A nanobody against the bacterial RNA-binding protein KhpA

We start with a nanobody that lies across the strands of KhpA and the loops beside them.

The target sequence: MTEARNSDPASLVEYIARSLVRNPDDVQVLPVKSPASLILELRVNKDDIGMIIGKGGRIAKAVRVLLNAISVKKIILDDGREERYQKVLLEIVDEA

The starting nanobody: QVQLQESGGGLVQAGGSLRLSCAASRSLSSIPVINWYRQPPGMQRELVATIVRSGRTDYADSVKGRFTISRDRARNTVYLQMNSLKPEDTGVYYCNAELYKYGSRAPDNYWGQGTQVTVSS

In silico complex, binder last:
């Protein structure tokens, strides 16, 4: 209903993050609707920030490359509506 | 819960500038998303600018390059600097905060009362 397989960039980020961290139950992705972009705010356990960013930032950078490359840049709202965006951006926060 | 109070609206000639302020009743670090919307006469509210907790900003194409959203964490205040104003920028400008419950992708929205901006030709 709210999550389509690989057609929802928030679900993609959530899946990747849960696979990388030691505390998958603390992973939360907030899809922020902005005027021209979908901004995915990824929240993880403070102890997992390093796993998400990676050495030299390379894991976060790779996720951002994937989000830029995906063909499906939309979010399905709680009321079932779809909103499409030109760009999907990742912001990582440690407040989980 | 958050209370928002806008100020800084007024009457201005085309080509002029205004700076809107939005004072928040809680720390900006605790508010994931703050938006400016506007409602032109006889039209629905439209999203104009967004600032997220990390400081990233985004703008509607119609205002990009002319409007700048910013914040002052010490004053718990978000600003909208509006330059090169046009008559079509006329409307009521609303500050909006989005707060999320754990496990939800839908935010709870909190609105200020709005401030009128009128741009005369």
């Amino acid at each position: 209903m709210t999550e389509a397989r690989n057609s929802d960039p928030a679900s993609l980020v959530e899946y990747i993050a849960r696979s990388l961290v030691r505390n998958p139950d603390d992973v939360q992705v907030l899809p922020v609707k902005s005027p021209a972009s979908l901004i995915l705010e990824l929240r993880v356990n403070k102890d997992d920030i390093g796993m998400i960013i990676g050495k030299g930032g390379r894991i976060a950078k790779a996720v951002r490359v994937l989000l830029n490359a995906i063909s499906v840049k939309k979010i399905i709202l709680d009321d079932g509506r779809e909103e499409r965006y030109q760009k999907v951006l990742l912001e990582i926060v440690d407040e989980a | 819960q958050v209370q928002l109070q806008e100020s800084g609206g007024g009457l201005v000639q085309a080509g002029g500038s205004l700076r809107l302020s939005c004072a928040a009743s809680r720390s900006l670090s605790s508010i994931p998303v703050i938006n400016w919307y506007r409602q032109p006469p006889g039209m629905q509210r439209e999203l104009v600018a967004t600032i997220v907790r990390s400081g990233r900003t985004d703008y509607a194409d119609s205002v990009k390059g002319r409007f700048t959203i910013s914040r002052d964490r010490a004053r718990n205040t978000v600003y909208l600097q509006m330059n090169s104003l046009k008559p079509e920028d006329t409307g009521v400008y609303y500050c909006n905060a989005e707060l999320y419950k754990y496990g939800s992708r839908a935010p709870d929205n909190y609105w200020g009362q709005g401030t009128q901006v009128t741009v005369s030709s």

Numbering runs sequentially along each chain, without an antibody scheme. Every structure here is predicted, and every verdict on binding is computed from those structures, not measured.

In CDR2, Val52 rests on target Val32 and Ile39, Arg56 forms a salt bridge with target Glu91, and Asp58 hydrogen-bonds to the target stretch from Ser34 to Ser37. Val33 of CDR1 also meets target Val32. In CDR3, Tyr100 lies against target Leu30, while Arg105 pairs with target Asp8 and Glu14. Each candidate carries mutations in the nanobody and is compared with its parent, the best design so far.

1. With leucine in place of Val52, phenylalanine in place of Arg56 and isoleucine in place of Arg105, predicted binding is weaker. All three keep their packing, but the salt bridges to target Glu91, Asp8 and Glu14 go, as does a hydrogen bond to target Ser11. Hydrophobic contact probably cannot replace charge pairing at these acidic sites.

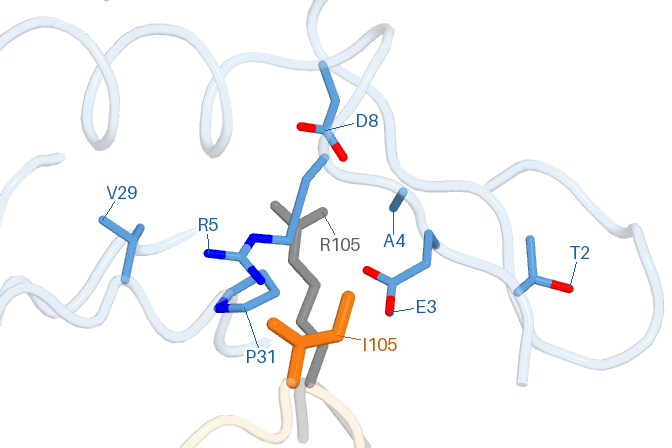
Isoleucine (orange) in place of Arg105 (gray), with target residues including Arg5, Asp8 and Pro31 in blue. In every panel, a dashed line is a polar contact in that particular model; the discussion ignores those that don't recur across predictions.

2. Asparagine in place of Tyr102 leaves the ranking about the same, so the parent stays. This CDR3 tyrosine only grazes target Gln28, and asparagine finds no lasting partner. Tyr100 also loses its hydrogen bond to the backbone of target Pro31, apparently at little cost.

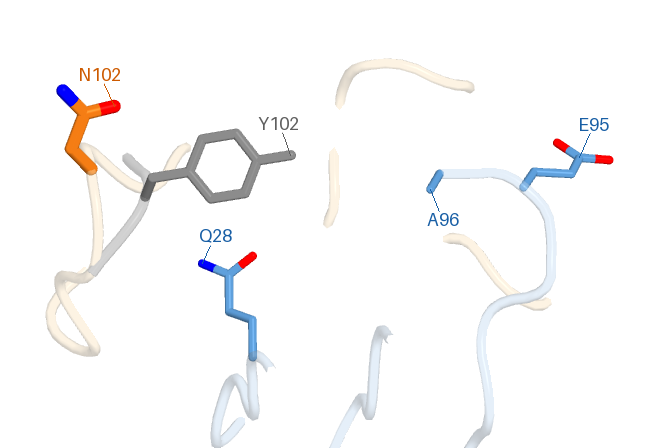
Asparagine in place of Tyr102, with target Gln28, Glu95 and Ala96.

3. Leucine in place of Asn35 and asparagine in place of Ser104 together rank worse. In CDR1, Leu35 settles against target Lys33, which also gains bonds to binder Tyr37 and Glu98. In CDR3, position 104 gives up only a faint touch on target Asp78, so the contacts do not explain the loss.

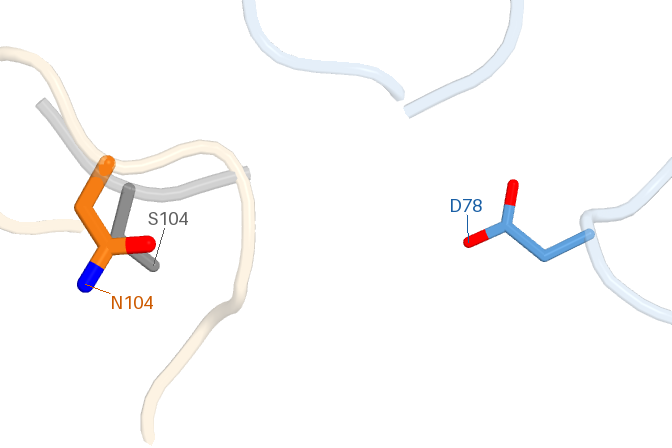
Asparagine in place of Ser104, with target Asp78.

4. Phenylalanine in place of Tyr102 is predicted to strengthen binding, and this candidate becomes the parent. Where tyrosine brushes target Gln28, phenylalanine packs against both that residue and target Asp26. Removing the hydroxyl may let the ring sit closer.

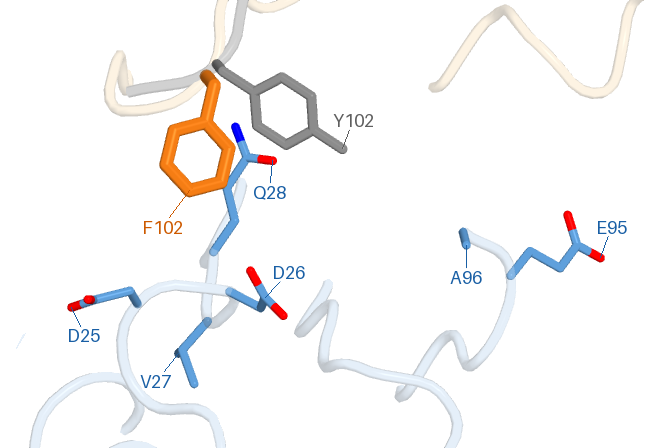
Phenylalanine in place of Tyr102, with target Asp26, Val27 and Gln28.

5. Tyrosine in place of Ser54 and alanine in place of Arg56 bring a large predicted loss. Target Glu91 loses both its hydrogen bond from the serine and its salt bridge from the arginine. Alanine is also too short to cover target Ile39 and Leu89, and the bulky tyrosine makes little contact in return.

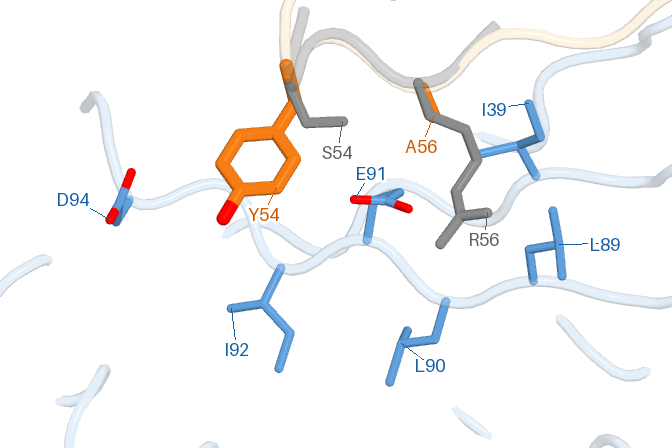
Alanine in place of Arg56 and tyrosine in place of Ser54, with target Ile39, Leu89 and Glu91.

6. With glutamine in place of Glu98 and leucine in place of Ser104, predicted binding is essentially unchanged, and the parent stays. Neither side chain at CDR3 position 98 holds a target contact. Leu104 packs against target Asp78, which serine only skims, but no net benefit shows.

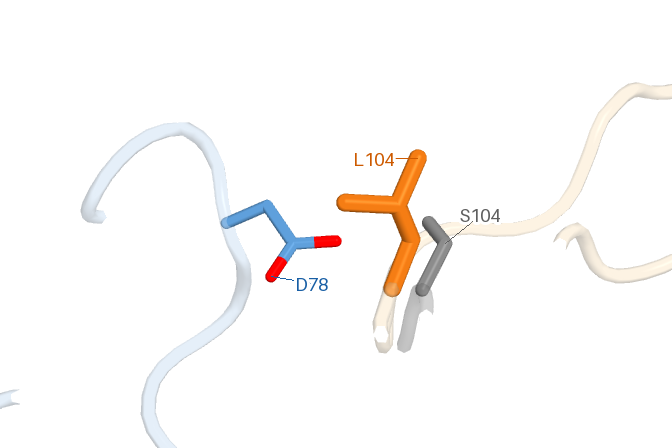
Leucine in place of Ser104, with target Asp78.

7. Leucine in place of Ser104, on its own, ranks worse. Here it merely brushes target Leu30, and Arg105 leaves target Ala10, as it also does in candidate 6. Comparing the two suggests that Gln98 offsets a cost of the leucine, though no contact of the glutamine explains how.

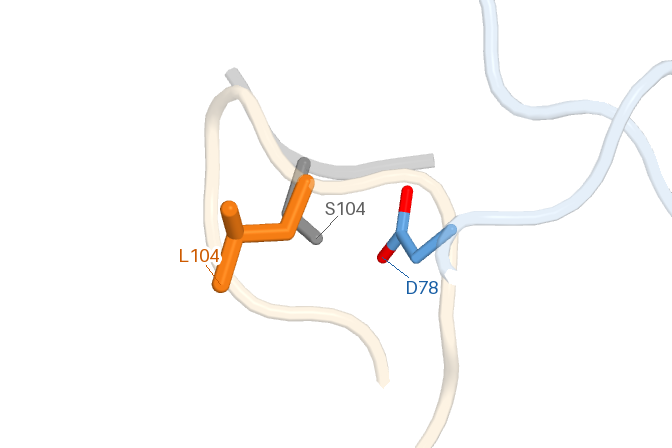
Leucine in place of Ser104, again with target Asp78.

8. Now we have glutamine in place of Glu98, leucine in place of Ser104 and glutamate in place of Ala106. Predicted binding is stronger, and all three carry forward. Alanine simply rests on target Asp78, whereas glutamate packs against target Leu77, forms a salt bridge with target Arg81 and bonds to Asp78 through its own backbone. Binder Arg105 trades target Ala10 and Glu14 for Ile75 and the backbone of Ile76. Only Glu106 separates this candidate from candidate 6, so it earns the credit in this setting. Its new contacts seem to outweigh repulsion from target Asp78 and Asp79.

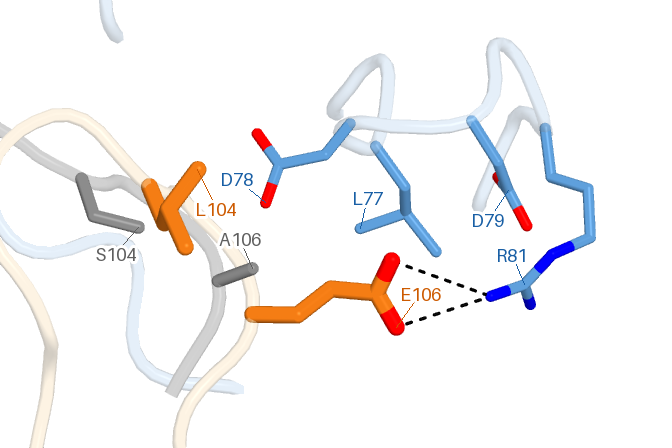
Glutamate in place of Ala106 and leucine in place of Ser104, with target Leu77, Asp78, Asp79 and Arg81.

9. Valine in place of Thr50 with alanine in place of Gly103 ranks far worse. In the parent, Thr50 of CDR2 sits against target Ser34, and Gly103 of CDR3 lies near target Arg5 and Asp78. The candidate cannot be placed reliably, so we can only guess whether the lost hydroxyl or a stiffer loop matters.

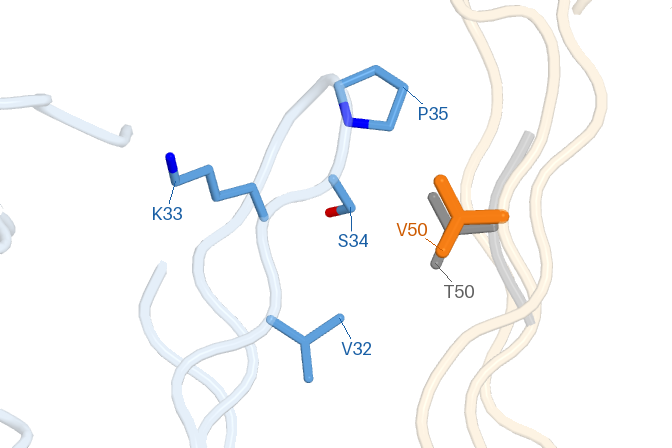
Valine in place of Thr50, with target Val32, Lys33, Ser34 and Pro35.

10. Glutamine in place of Arg53 and valine in place of Tyr100 are predicted to weaken binding greatly. Valine still reaches target Leu30 and gains a backbone hydrogen bond to target Arg43, but loses the tyrosine's hold on target Pro31. Position 53 makes only light contact either way. Binder Val52 also slips off target Val32, suggesting that the hydrophobic center loosens.

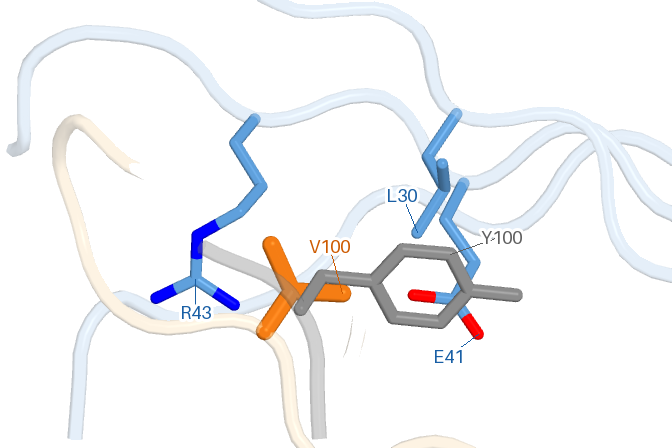
Valine in place of Tyr100, with the old binder laid onto the new pose beside target Leu30, Glu41 and Arg43.

11. With tyrosine in place of Thr50 and lysine in place of Arg53, predicted binding is far weaker. No trustworthy arrangement emerges. A large ring may not fit where threonine meets target Ser34, but the mutation at 53, near target Leu30 and Glu41, could contribute too.

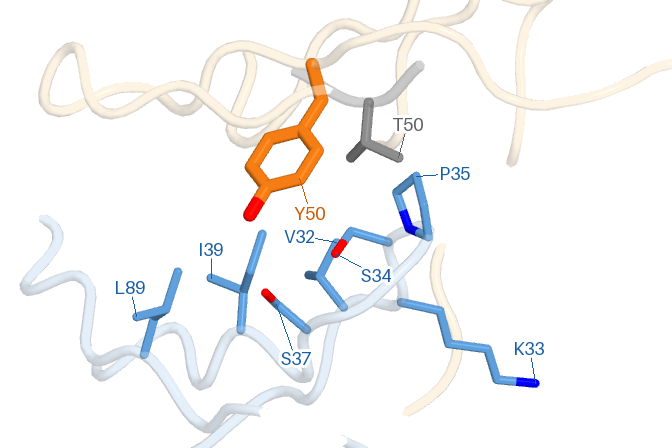
Tyrosine in place of Thr50, with target Val32, Ser34, Pro35 and Ile39.

12. Aspartate in place of both Gly103 and Arg105 gives a large predicted loss, and the nanobody's position becomes uncertain. The parent's arginine bonds to target Asp8, Ser11 and the backbone of Ile76. The mutations remove that side chain and put two negative charges near target Asp8 and Asp78, where repulsion is plausible.

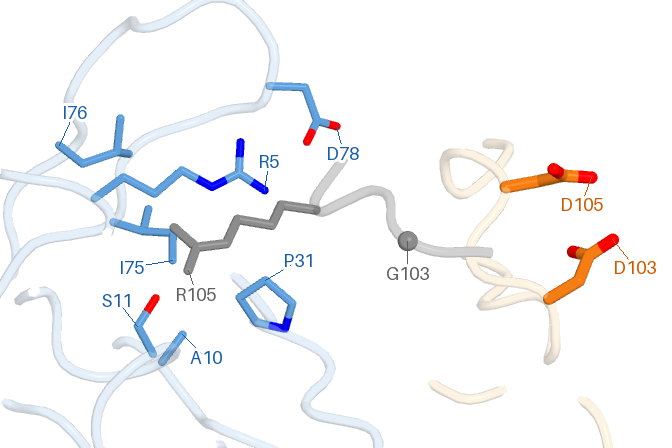
Aspartate in place of Arg105 and Gly103, laid onto the parent's pose beside target Arg5, Ser11, Ile76 and Asp78.

13. A candidate with proline in place of Tyr59 and serine in place of Gly103 ranks far worse. Light touches on target Ala36, Arg5 and Asp78 disappear, and binder Arg105 comes off target Arg5, which seems too little to explain the drop. Proline may distort the CDR2 strand, or CDR3 may need glycine's flexibility.

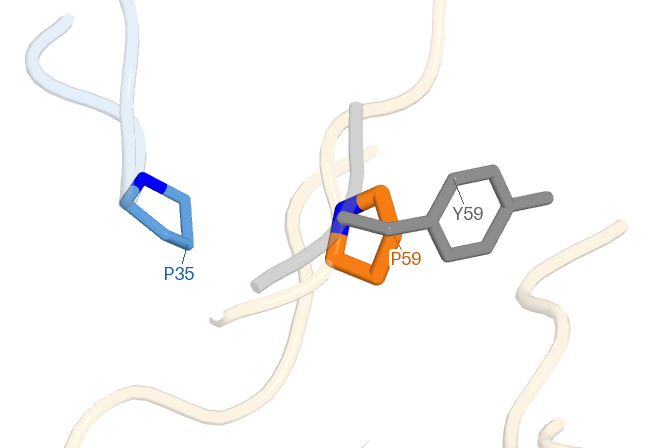
Proline in place of Tyr59, with target Pro35.

14. Phenylalanine in place of Tyr100 ranks about level with the parent and is not kept. The hydrogen bond to the backbone of target Pro31 goes, but the ring still covers target Leu30 and Pro31 and now reaches Val32. The ring appears to matter more than its hydroxyl.

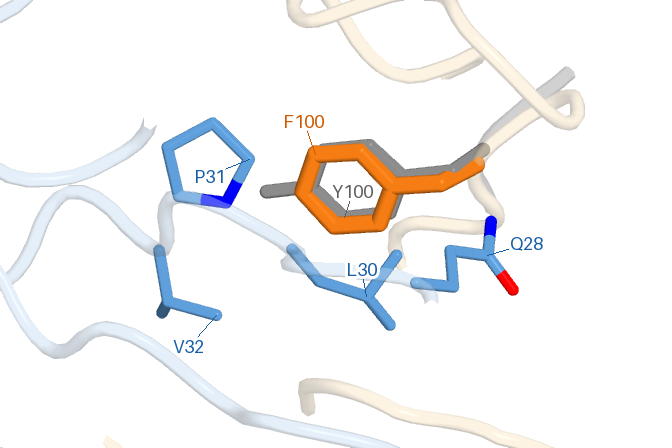
Phenylalanine in place of Tyr100, with target Leu30, Pro31 and Val32.

15. Leucine in place of Val33 is predicted to weaken binding sharply. Valine sits directly against target Val32, and with leucine no dependable pose is found. A single added carbon does this, which suggests there is little spare room beneath CDR1.

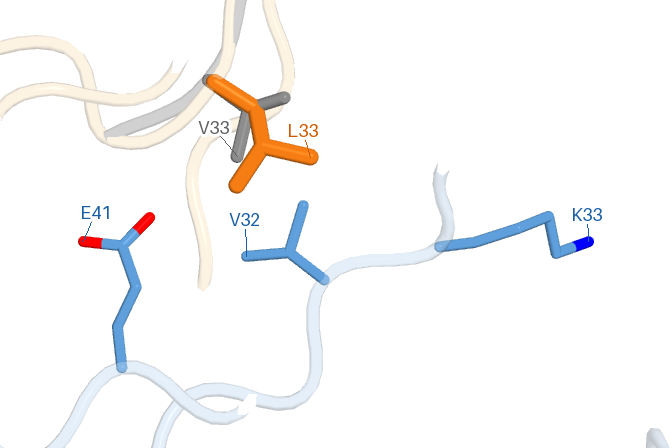
Leucine in place of Val33, laid onto the parent's pose beside target Val32, Lys33 and Glu41.

16. With tryptophan in place of Asn35, isoleucine in place of Tyr59 and tryptophan in place of Tyr100, the predicted loss is large. Trp35 gains contact with target Val32 and Lys33, and Ile59 stays peripheral, but Trp100 leaves target Pro31 for Val29. The whole nanobody shifts, and Leu104 comes off target Asp78. The larger rings may be crowding the interface.

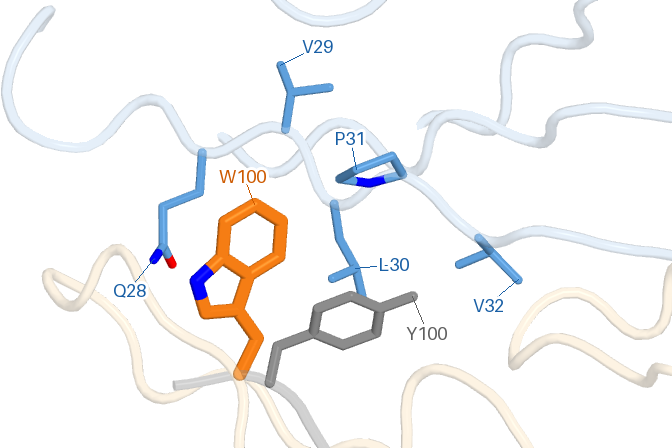
Tryptophan in place of Tyr100, with target Val29, Leu30 and Pro31.

17. Lysine in place of Arg53, glutamine in place of Arg56 and lysine in place of Phe102 make predicted binding much weaker. Neutral glutamine loses the salt bridge to target Glu91 and the close fit against target Ile39 and Leu89. Lys53 only skims the target's acidic tail, Lys102 has no stable partner, and binder Val52 again leaves target Val32.

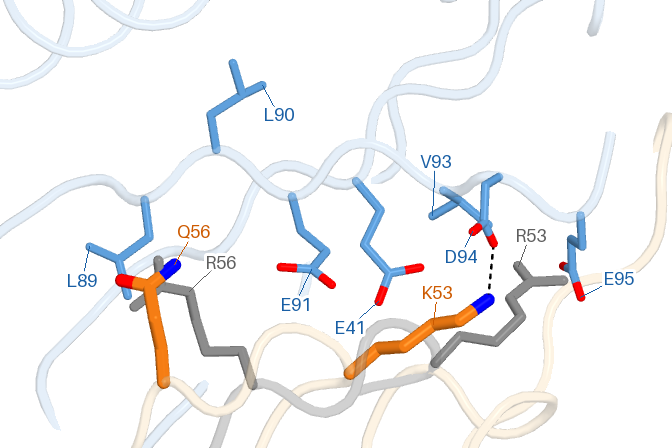
Glutamine in place of Arg56 and lysine in place of Arg53, with target Glu41, Leu89, Glu91 and Glu95.

18. Alanine in place of both Val33 and Ser54 gives a predicted gain, and both mutations are kept. Ala33 still meets target Val32, and Ala54 still lies against target Glu91, without the serine's hydrogen bond. Binder Tyr100 now reaches target Val32 as well. Smaller side chains may allow closer seating, although neither mutation is tested alone.

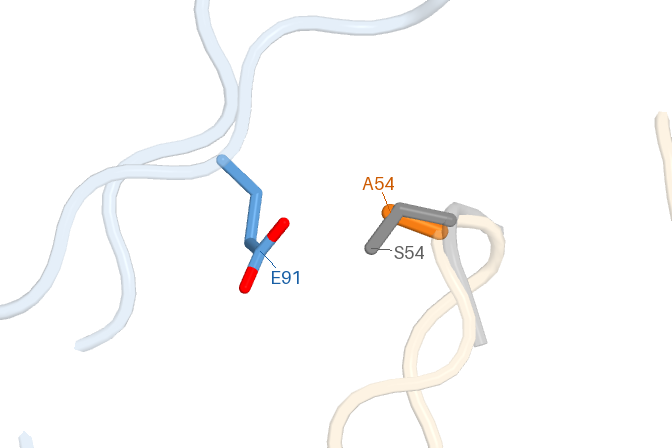
Alanine in place of Ser54, with target Glu91.

Candidate 18 is the best design overall. It carries Ala33, Ala54, Gln98, Phe102, Leu104 and Glu106, ranks far better than the start, and has a confidently predicted interface.

Its sequence: QVQLQESGGGLVQAGGSLRLSCAASRSLSSIPAINWYRQPPGMQRELVATIVRAGRTDYADSVKGRFTISRDRARNTVYLQMNSLKPEDTGVYYCNAQLYKFGLREPDNYWGQGTQVTVSS

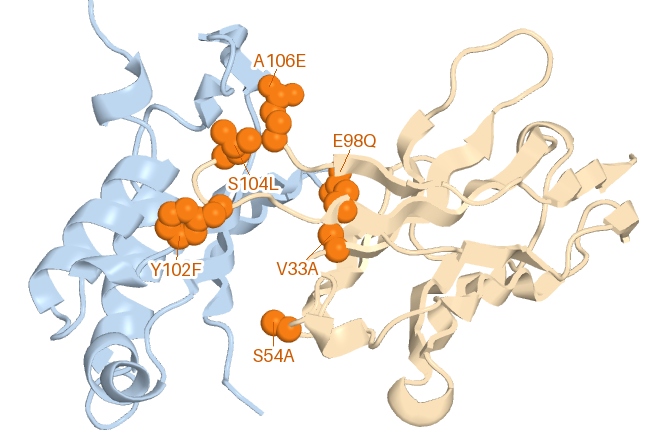
The final complex, with the target pale blue, the binder pale orange and the side chains that differ from the start as orange spheres.

So what does KhpA want from a binder? Over target Leu30, Pro31 and Val32, the predictions favor a snug hydrophobic fit, with a small side chain at binder position 33 and tyrosine or phenylalanine at 100. Nearby, they favor phenylalanine at 102, against target Gln28.

Around that center they favor matched charges: Arg56 for target Glu91, Arg105 for target Asp8, and Glu106 for target Arg81. Alanine suffices at binder position 54, while Val52 covers target Ile39, and Thr50 and Asp58 hold the target's Ser34 loop.

The predictions argue against extra bulk at binder position 33 and, less directly, at 35, 50, 54 and 100. Every candidate that replaces Arg53, Arg56, Arg105 or Gly103 also ranks worse. Those mutations always come with others, so the blame is uncertain, but the safer choice is to keep all four.